The target was a pseudo-response regulator from Triticum.

Target sequence: MDRHHHHHQQQQQQPPSPQEEHAAQPRCWEEFLHRKTIRVLLVETDDSTRQVVTALLRHCMYQVIPAENGHQAWAYLQDMQSNIDLVLTEVFMHGGLSGIDLLGRIMNHEVCKDIPVIMMSSHDSMGTVLSCLSNGAADFLAKPIRKNELKNLWAHVWRRSHSSSGSGSGSAIQTQIKLNGTNCFS

Starting binder: SREERILRFLVKRQRAFKPKIRNIETLDLYDEFTDLFRAYLRSGYDEDIYDRILRVIRRFERALR

Modelled complex:
Amino acid sequence: MDRHHHHHQQQQQQPPSPQEEHAAQPRCWEEFLHRKTIRVLLVETDDSTRQVVTALLRHCMYQVIPAENGHQAWAYLQDMQSNIDLVLTEVFMHGGLSGIDLLGRIMNHEVCKDIPVIMMSSHDSMGTVLSCLSNGAADFLAKPIRKNELKNLWAHVWRRSHSSSGSGSGSAIQTQIKLNGTNCFS
Amino acid sequence: SREERILRFLVKRQRAFKPKIRNIETLDLYDEFTDLFRAYLRSGYDEDIYDRILRVIRRFERALR
Repeated sequence: MDRHHHHHQQQQQQPPSPQEEHAAQPRCWEEFLHRKTIRVLLVETDDSTRQVVTALLRHCMYQVIPAENGHQAWAYLQDMQSNIDLVLTEVFMHGGLSGIDLLGRIMNHEVCKDIPVIMMSSHDSMGTVLSCLSNGAADFLAKPIRKNELKNLWAHVWRRSHSSSGSGSGSAIQTQIKLNGTNCFS
Repeated sequence: SREERILRFLVKRQRAFKPKIRNIETLDLYDEFTDLFRAYLRSGYDEDIYDRILRVIRRFERALR
């Protein structure tokens, strides 16, 4: 697969307004991803959904480690060679370890707690969303998942790696400056 | 209770903002909103954090013009 198609310096929106150019065309998500390939642990018990979301994530240039259940996901997280940057997990999973249980394990683990965890579900009541956020989830995505939502996941990784606080984003201005260099999103 | 009304308000704002993300500025503001919302929940409803959330909401709305 030729990745040069994703590096379109010659896009005619290349002459962005001068004000946006110092936020910088080369600082787009392509440059960020070129320096670091983002590895997503996808946790989903439904085979069809797992395969579709895997394909969408790979189309967005992520590396994907698909897990069929929470226990398999946890085993991947304990393997230091997996180098997982972000977890995307279904909230409601059978088999003994739900998405909330997995989130709790991650947030209570000294090494894994800095990994952003994104929850997803077709069950998006206010109670579910609040439970996910209060347990430390970085975001919640309602199914069906849209490609643009997946394109935006890298921001959680970049924000955590450049903020170093891990708990909050009091440095949103600094992150905003770096993210503005990603105007090549489209 | 007051806290219940605030939480319903914040969830509704989050849902309204997500489909309106259209550039890096709105993406960063959305992420800041969500981080502060999580901090609000985990702090036991700290009013200073709520005030910061309200400012981010206004910034997001201005960024949409």

Every structure and every effect on binding described here was predicted by computation, and none was measured.

The starting binder served as the first template, the best design so far against which a step was judged. Step one changed its arginine 15 to phenylalanine and lysine 18 to arginine. Arg15 had hydrogen-bonded to the backbone of target Asp124, while Lys18 had formed a salt bridge with target Asp139, bonded to the Phe140 backbone and rested against Leu141. Predicted affinity fell sharply. The binder shifted, and neither new side chain found a lasting partner. Phenylalanine cannot donate a side-chain hydrogen bond, which may have loosened the first helix.

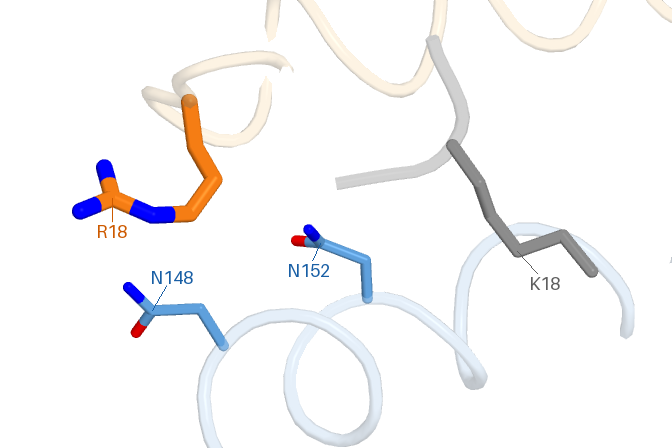
Lysine 18 to arginine near target Asn148 and Asn152, with the earlier binder overlaid on the new pose, the old side chain gray, the new one orange and target residues blue. Each close-up shows one of several predicted models, with close polar atoms joined by dashes; some don't hold up in repeat predictions, and the text doesn't count them.

Step two took arginine 8 to lysine, glutamate 25 to valine and phenylalanine 37 to alanine. Arg8 had leaned on target Met126 and Phe37 on target Leu130 and Leu133; Glu25 had no regular partner. The calculation strongly disfavored this variant and could not place it reliably. Stripping a large ring from a hydrophobic patch was a plausible cause.

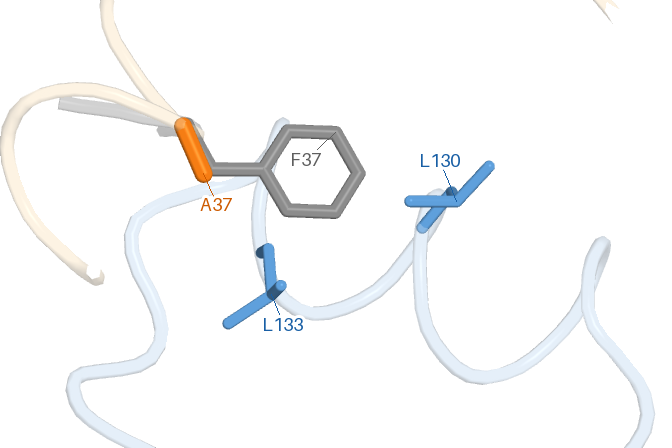
Phenylalanine 37 to alanine beside target Leu130 and Leu133.

Next came isoleucine 24 to phenylalanine and leucine 64 to isoleucine. Ile24 had touched target Trp154 and Phe185, whereas Leu64, in the third helix, made no sustained contact. Predicted binding was essentially unchanged, and the template stayed. The new ring met target Trp29, Trp154 and Trp158, but binder Lys18 lost its salt bridge to Asp139, perhaps cancelling any benefit.

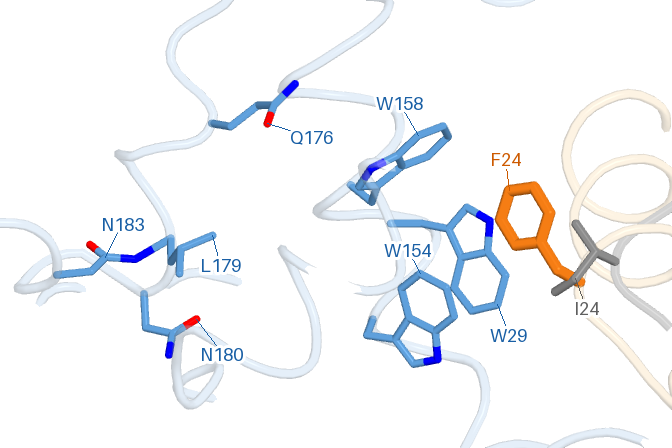
Isoleucine 24 to phenylalanine among target Trp29, Trp154 and Trp158.

Step four paired isoleucine 24 to phenylalanine with aspartate 35 to glutamate and arginine 38 to lysine. Asp35 had formed a salt bridge with target Arg159. Arg38 had lain against target Gly136 and bonded to the Ala137 backbone, close to the like charge of Arg160. This design was expected to be a stronger binder and became the template. Phe24 sat against target Trp154 and Trp158, while Lys38 kept the backbone bond and added contact with Leu133, though it remained near Arg160. Glu35 gave up the salt bridge. Better nonpolar packing may have outweighed that loss, but no single replacement could be credited.

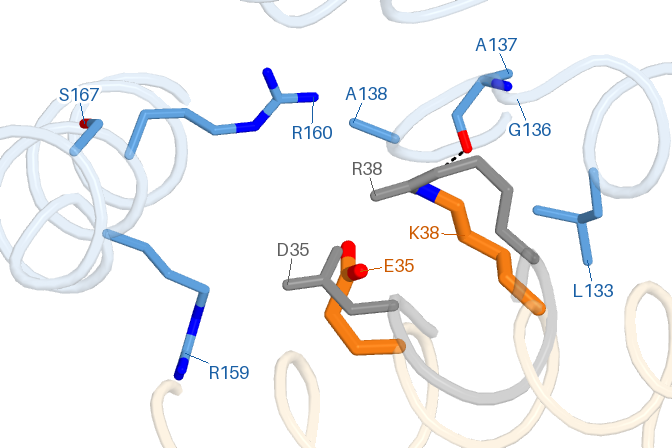
Arginine 38 to lysine and aspartate 35 to glutamate, with target Leu133, Gly136, Ala137, Arg159 and Arg160.

In step five the replacements were arginine 15 to leucine, leucine 41 to isoleucine and arginine 65 to threonine. Arg15 had held the target's Asp124 backbone, Leu41 had covered target Leu130 and Leu133, and Arg65 had no stable contact. Predicted binding was much weaker. Leu15 found no partner, and Ile41 touched target Ser134 in place of the leucines. Either the missing hydrogen bond or a poorer fit of the branched isoleucine could have been responsible.

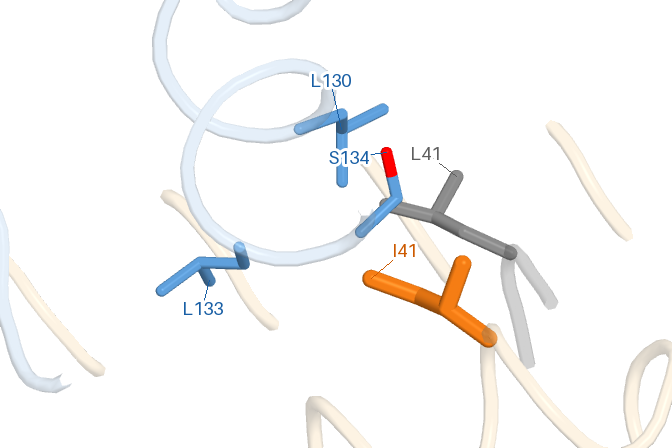
Leucine 41 to isoleucine beside target Leu130, Leu133 and Ser134.

Step six reversed two charges, lysine 18 to glutamate and glutamate 25 to lysine. Lys18 had engaged target Asp139, Phe140 and Leu141, while Glu25 had remained free. The result was a steep drop in predicted affinity. Glu18 lost those contacts and ended up beside target Glu149, and Lys25 gained nothing. This acidic part of the target probably repelled the new carboxylate.

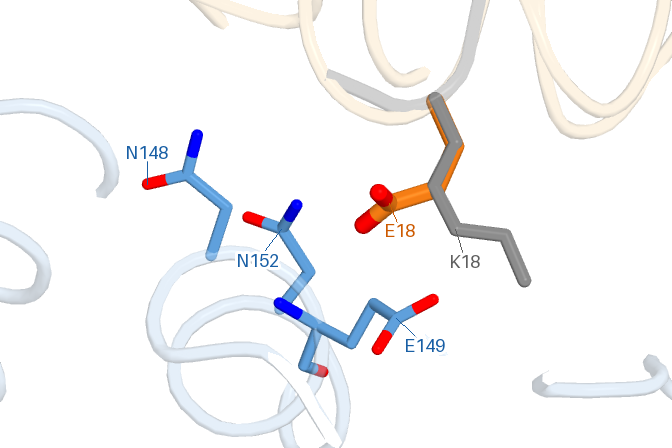
Lysine 18 to glutamate near target Asn148, Glu149 and Asn152, with the earlier binder overlaid on the new pose.

Step seven changed isoleucine 21 to phenylalanine and arginine 22 to tyrosine, both in the loop after the first helix, along with glutamate 25 to glutamine. Only Ile21 had reached the target, grazing Asn152. The variant was expected to be a far weaker binder, and no dependable complex emerged. The old contacts did not explain this, though the loop may have helped position the helices.

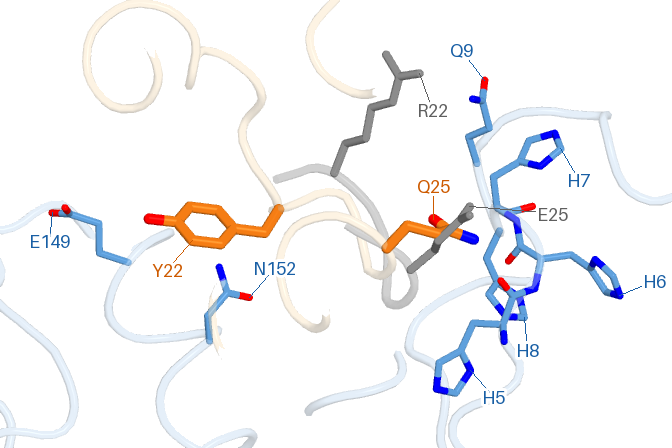
Arginine 22 to tyrosine and glutamate 25 to glutamine, overlaid on the earlier pose near target His5 to Gln9, Glu149 and Asn152.

Then came glutamate 25 to alanine and glutamate 32 to aspartate. Glu25 had no consistent partner, and Glu32 had only brushed target Arg159. Predicted affinity rose, and both replacements entered the template. In the adjusted pose Asp32 formed a salt bridge with Arg159, suggesting that the shorter acid placed its charge better. Ala25 made no lasting contact, but alanine favors helices and may have contributed that way.

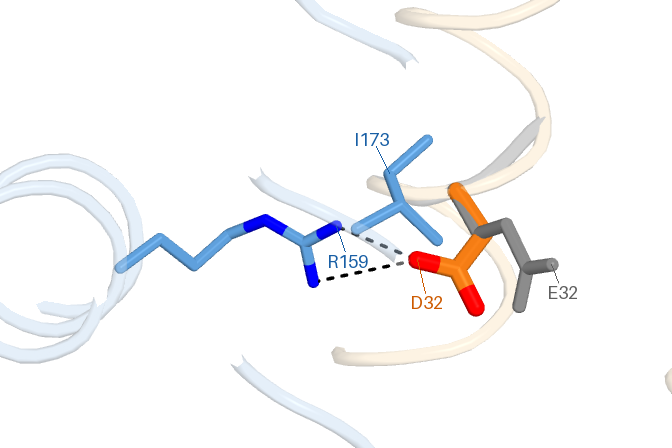
Glutamate 32 to aspartate near target Arg159 and Ile173, with the earlier binder overlaid on the new pose.

Step nine altered the second helix with leucine 27 to methionine, aspartate 31 to isoleucine and threonine 34 to leucine. On the target, Leu27 had contacted Asn152, Trp154 and Ala155, Asp31 had rested on Arg159, and Thr34 had skimmed Leu133 and Ala138. The calculation showed no real preference, so the template was retained. Ile31 spread across target Ala155, His156 and Arg159, and Leu34 met Asp139, but Met27 kept only Asn152. Binder Arg15 also lost its backbone bond and Lys18 a salt bridge to target Glu149, so gains and losses may have balanced.

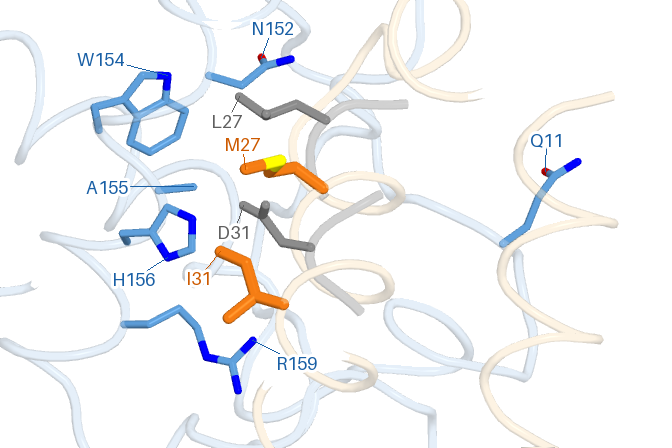
Leucine 27 to methionine and aspartate 31 to isoleucine, with target Asn152, Trp154, Ala155, His156 and Arg159.

Step ten combined arginine 15 to lysine with arginine 22 to phenylalanine. Arg15 had bonded to the target's Asp124 backbone, and Arg22 had no persistent contact. Predicted binding weakened greatly, leaving the binder's position uncertain. Lysine preserved the charge but perhaps lacked arginine's reach and bonding geometry; alternatively, the loop may have tolerated an aromatic ring poorly.

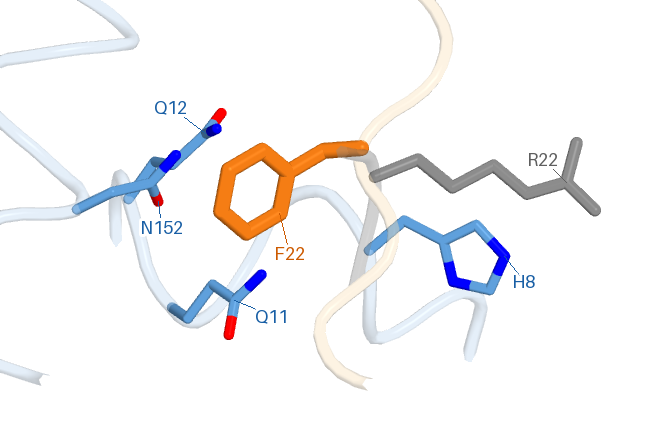
Arginine 22 to phenylalanine, overlaid on the earlier pose near target His8, Gln11, Gln12 and Asn152.

In step eleven, arginine 22 went to serine, phenylalanine 24 to aspartate and alanine 25 to asparagine. Of these, only Phe24 had a regular contact, nestling among target Trp29, Trp154 and Trp158. The design was heavily disfavored by the calculation, which found no trustworthy arrangement. A small, charged aspartate presumably suited the tryptophan cluster badly, although Arg22 had again been removed too.

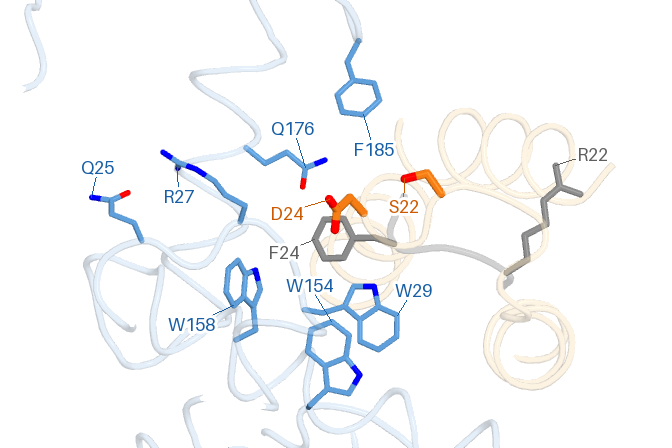
Phenylalanine 24 to aspartate and arginine 22 to serine, with target Trp29, Trp154, Trp158 and Phe185.

Step twelve introduced leucine 27 to serine and phenylalanine 37 to leucine. Leu27 had lain against target Asn152, Trp154 and Ala155, and Phe37 had spanned target Leu130 and Leu133. Predicted affinity fell a long way. Ser27 hardly reached Ala155, Leu37 retained only Leu133, and binder Leu41 lost its own contact with Leu133. The smaller side chains probably left both patches poorly covered.

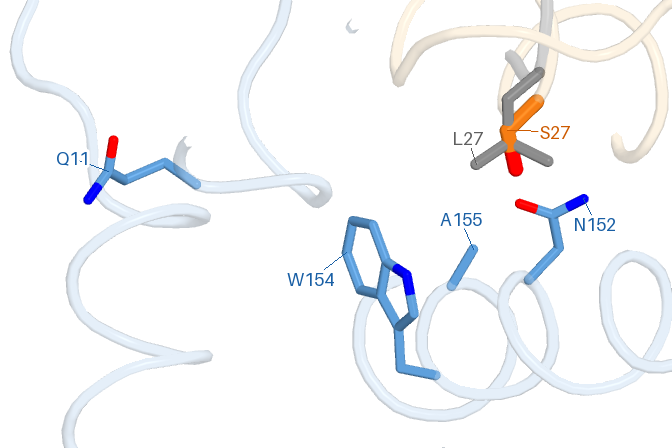
Leucine 27 to serine near target Asn152, Trp154 and Ala155.

Step thirteen brought together lysine 18 to arginine, leucine 27 to methionine and aspartate 31 to isoleucine. Lys18 had bridged target Asp139 and Glu149 while contacting Phe140 and Leu141. Leu27 had touched target Asn152, Trp154 and Ala155, and Asp31 target Arg159. Predicted binding was stronger, making this the new template. Arg18 kept the Asp139 salt bridge and Phe140 backbone bond, Met27 lay on Asn152 and Ala155, and Ile31 covered Ala155, His156 and Arg159. Binder Gln14 also gained a hydrogen bond to Asp139. Met27 and Ile31 had brought no gain alongside Leu34, and Arg18 had fared badly alongside Phe15, so the benefit seemed to depend on the combination.

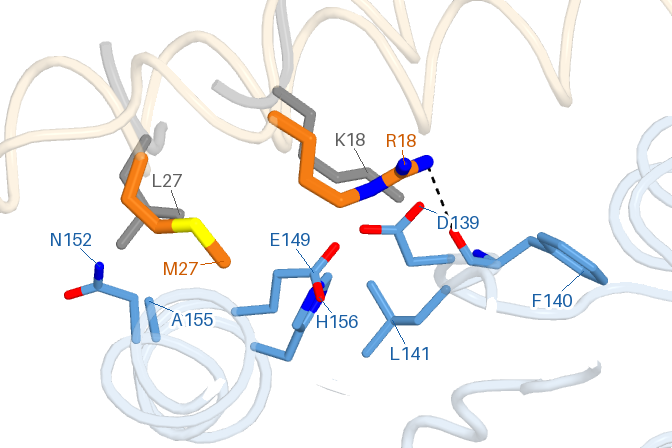
Lysine 18 to arginine and leucine 27 to methionine, with target Asp139, Phe140, Leu141, Glu149, Asn152 and Ala155.

Step fourteen changed glutamine 14 to leucine and isoleucine 49 to valine. Gln14 had bonded to target Asp139, while Ile49 had no steady role at the interface. Predicted affinity stayed about level, and neither replacement was kept. Leu14 touched target Val129, apparently trading a polar contact for a nonpolar one of similar worth.

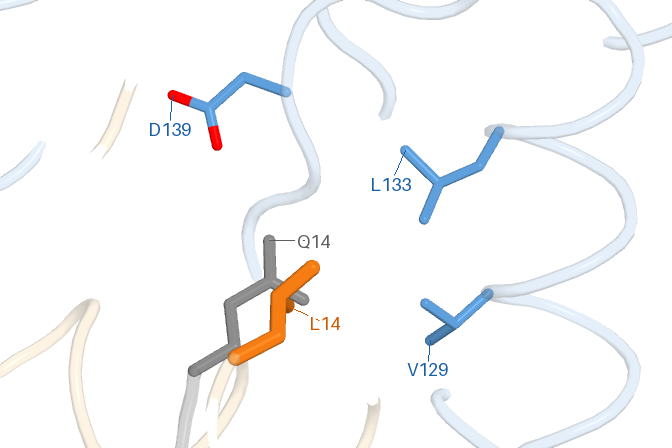
Glutamine 14 to leucine near target Val129, Leu133 and Asp139.

Step fifteen made conservative replacements: leucine 7 to isoleucine, isoleucine 31 to leucine and glutamate 35 to aspartate. On the target, Leu7 had touched Leu130, Ile31 had covered Ala155, His156 and Arg159, and Glu35 had grazed Ala138 and Arg160. A much weaker binder was predicted. Leu31 kept the same partners and Asp35 regained its salt bridge to Arg159, but Ile7 moved to target Met126. As the binder shifted, its Phe37 left Leu130 and its Arg15 lost the backbone bond, which likely cost more than the salt bridge returned.

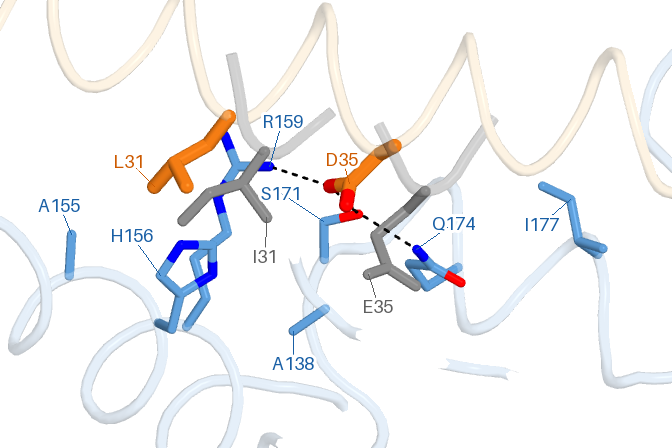
Isoleucine 31 to leucine and glutamate 35 to aspartate, with target Ala138, Ala155, His156 and Arg159.

Step sixteen took arginine 15 to asparagine and arginine 18 to asparagine. Between them, the arginines had engaged target Asp124, Asp139, Phe140, Leu141 and Glu149. The calculation went strongly against the change. Neither asparagine held a contact, and binder Arg8 and Gln14 lost theirs as well. Short, neutral side chains probably could not reach across to this acidic surface.

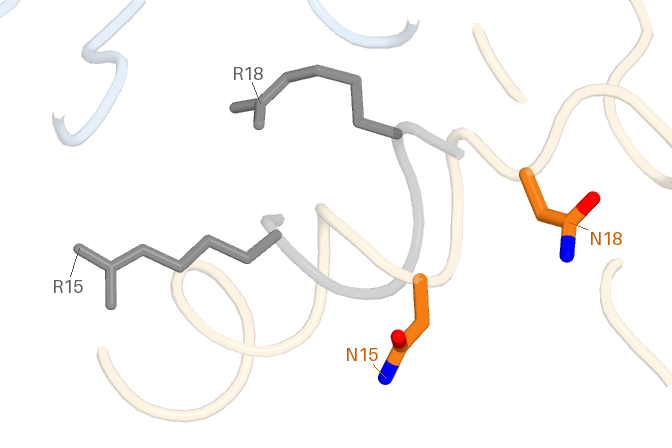
Arginine 18 to asparagine and arginine 15 to asparagine, with the earlier binder overlaid on the new pose and no target residue near enough to draw.

Step seventeen changed valine 11 to asparagine, leucine 36 to phenylalanine and arginine 52 to alanine. Val11 had touched target Leu130, and the others had no regular partners. Predicted binding was much as before, and the template stood. Asn11 met target Met126, while Phe36 reached target Ile173, Gln176 and Ile177. That added surface either mattered little or offset the loss of the valine.

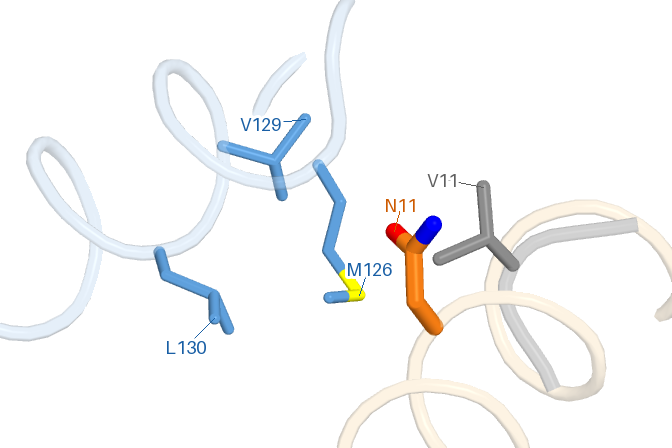
Valine 11 to asparagine near target Met126, Val129 and Leu130.

The best design overall was the template from step thirteen, which also carried the replacements from steps four and eight. It had a confidently modelled interface and was expected to be a far stronger binder than the starting design.

Final binder: SREERILRFLVKRQRAFRPKIRNFATMDLYIDFTELFKAYLRSGYDEDIYDRILRVIRRFERALR

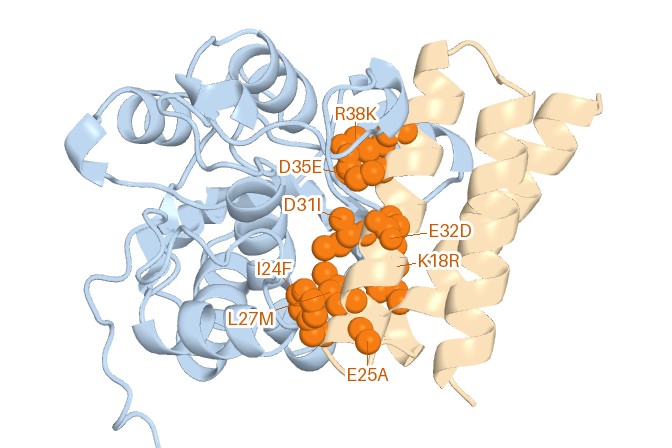
The whole final complex, with the target pale blue, the binder pale orange and side chains that differ from the start as orange spheres.

Although replacements were always made in groups, the predictions favored a consistent pattern. The target's Leu130 and Leu133 patch called for hydrophobic cover from binder Phe37 and Leu41, with Leu7 and Val11 alongside and Lys38 bonding to the nearby backbone. The target's tryptophan cluster suited phenylalanine at binder position 24. Its helix from Asn152 to Arg159 suited sizeable nonpolar residues at binder positions 27 and 31, with Asp28 and Asp32 pairing with Arg159. Its acidic surface favored long, basic side chains: binder Arg15 at the Asp124 backbone, and arginine or lysine at 18 against Asp139, to which binder Tyr30 also bonded.

The predictions argued against shrinking Phe37, putting small polar residues at binder positions 24 or 27, and placing an acid or a short amide at 18. Every variant that replaced Arg15 or the loop residue Arg22 was strongly disfavored, though the contacts gave no reason for the latter. Binder positions 11 and 14 appeared more forgiving, and new contacts tended to be favored only when the established ones largely survived.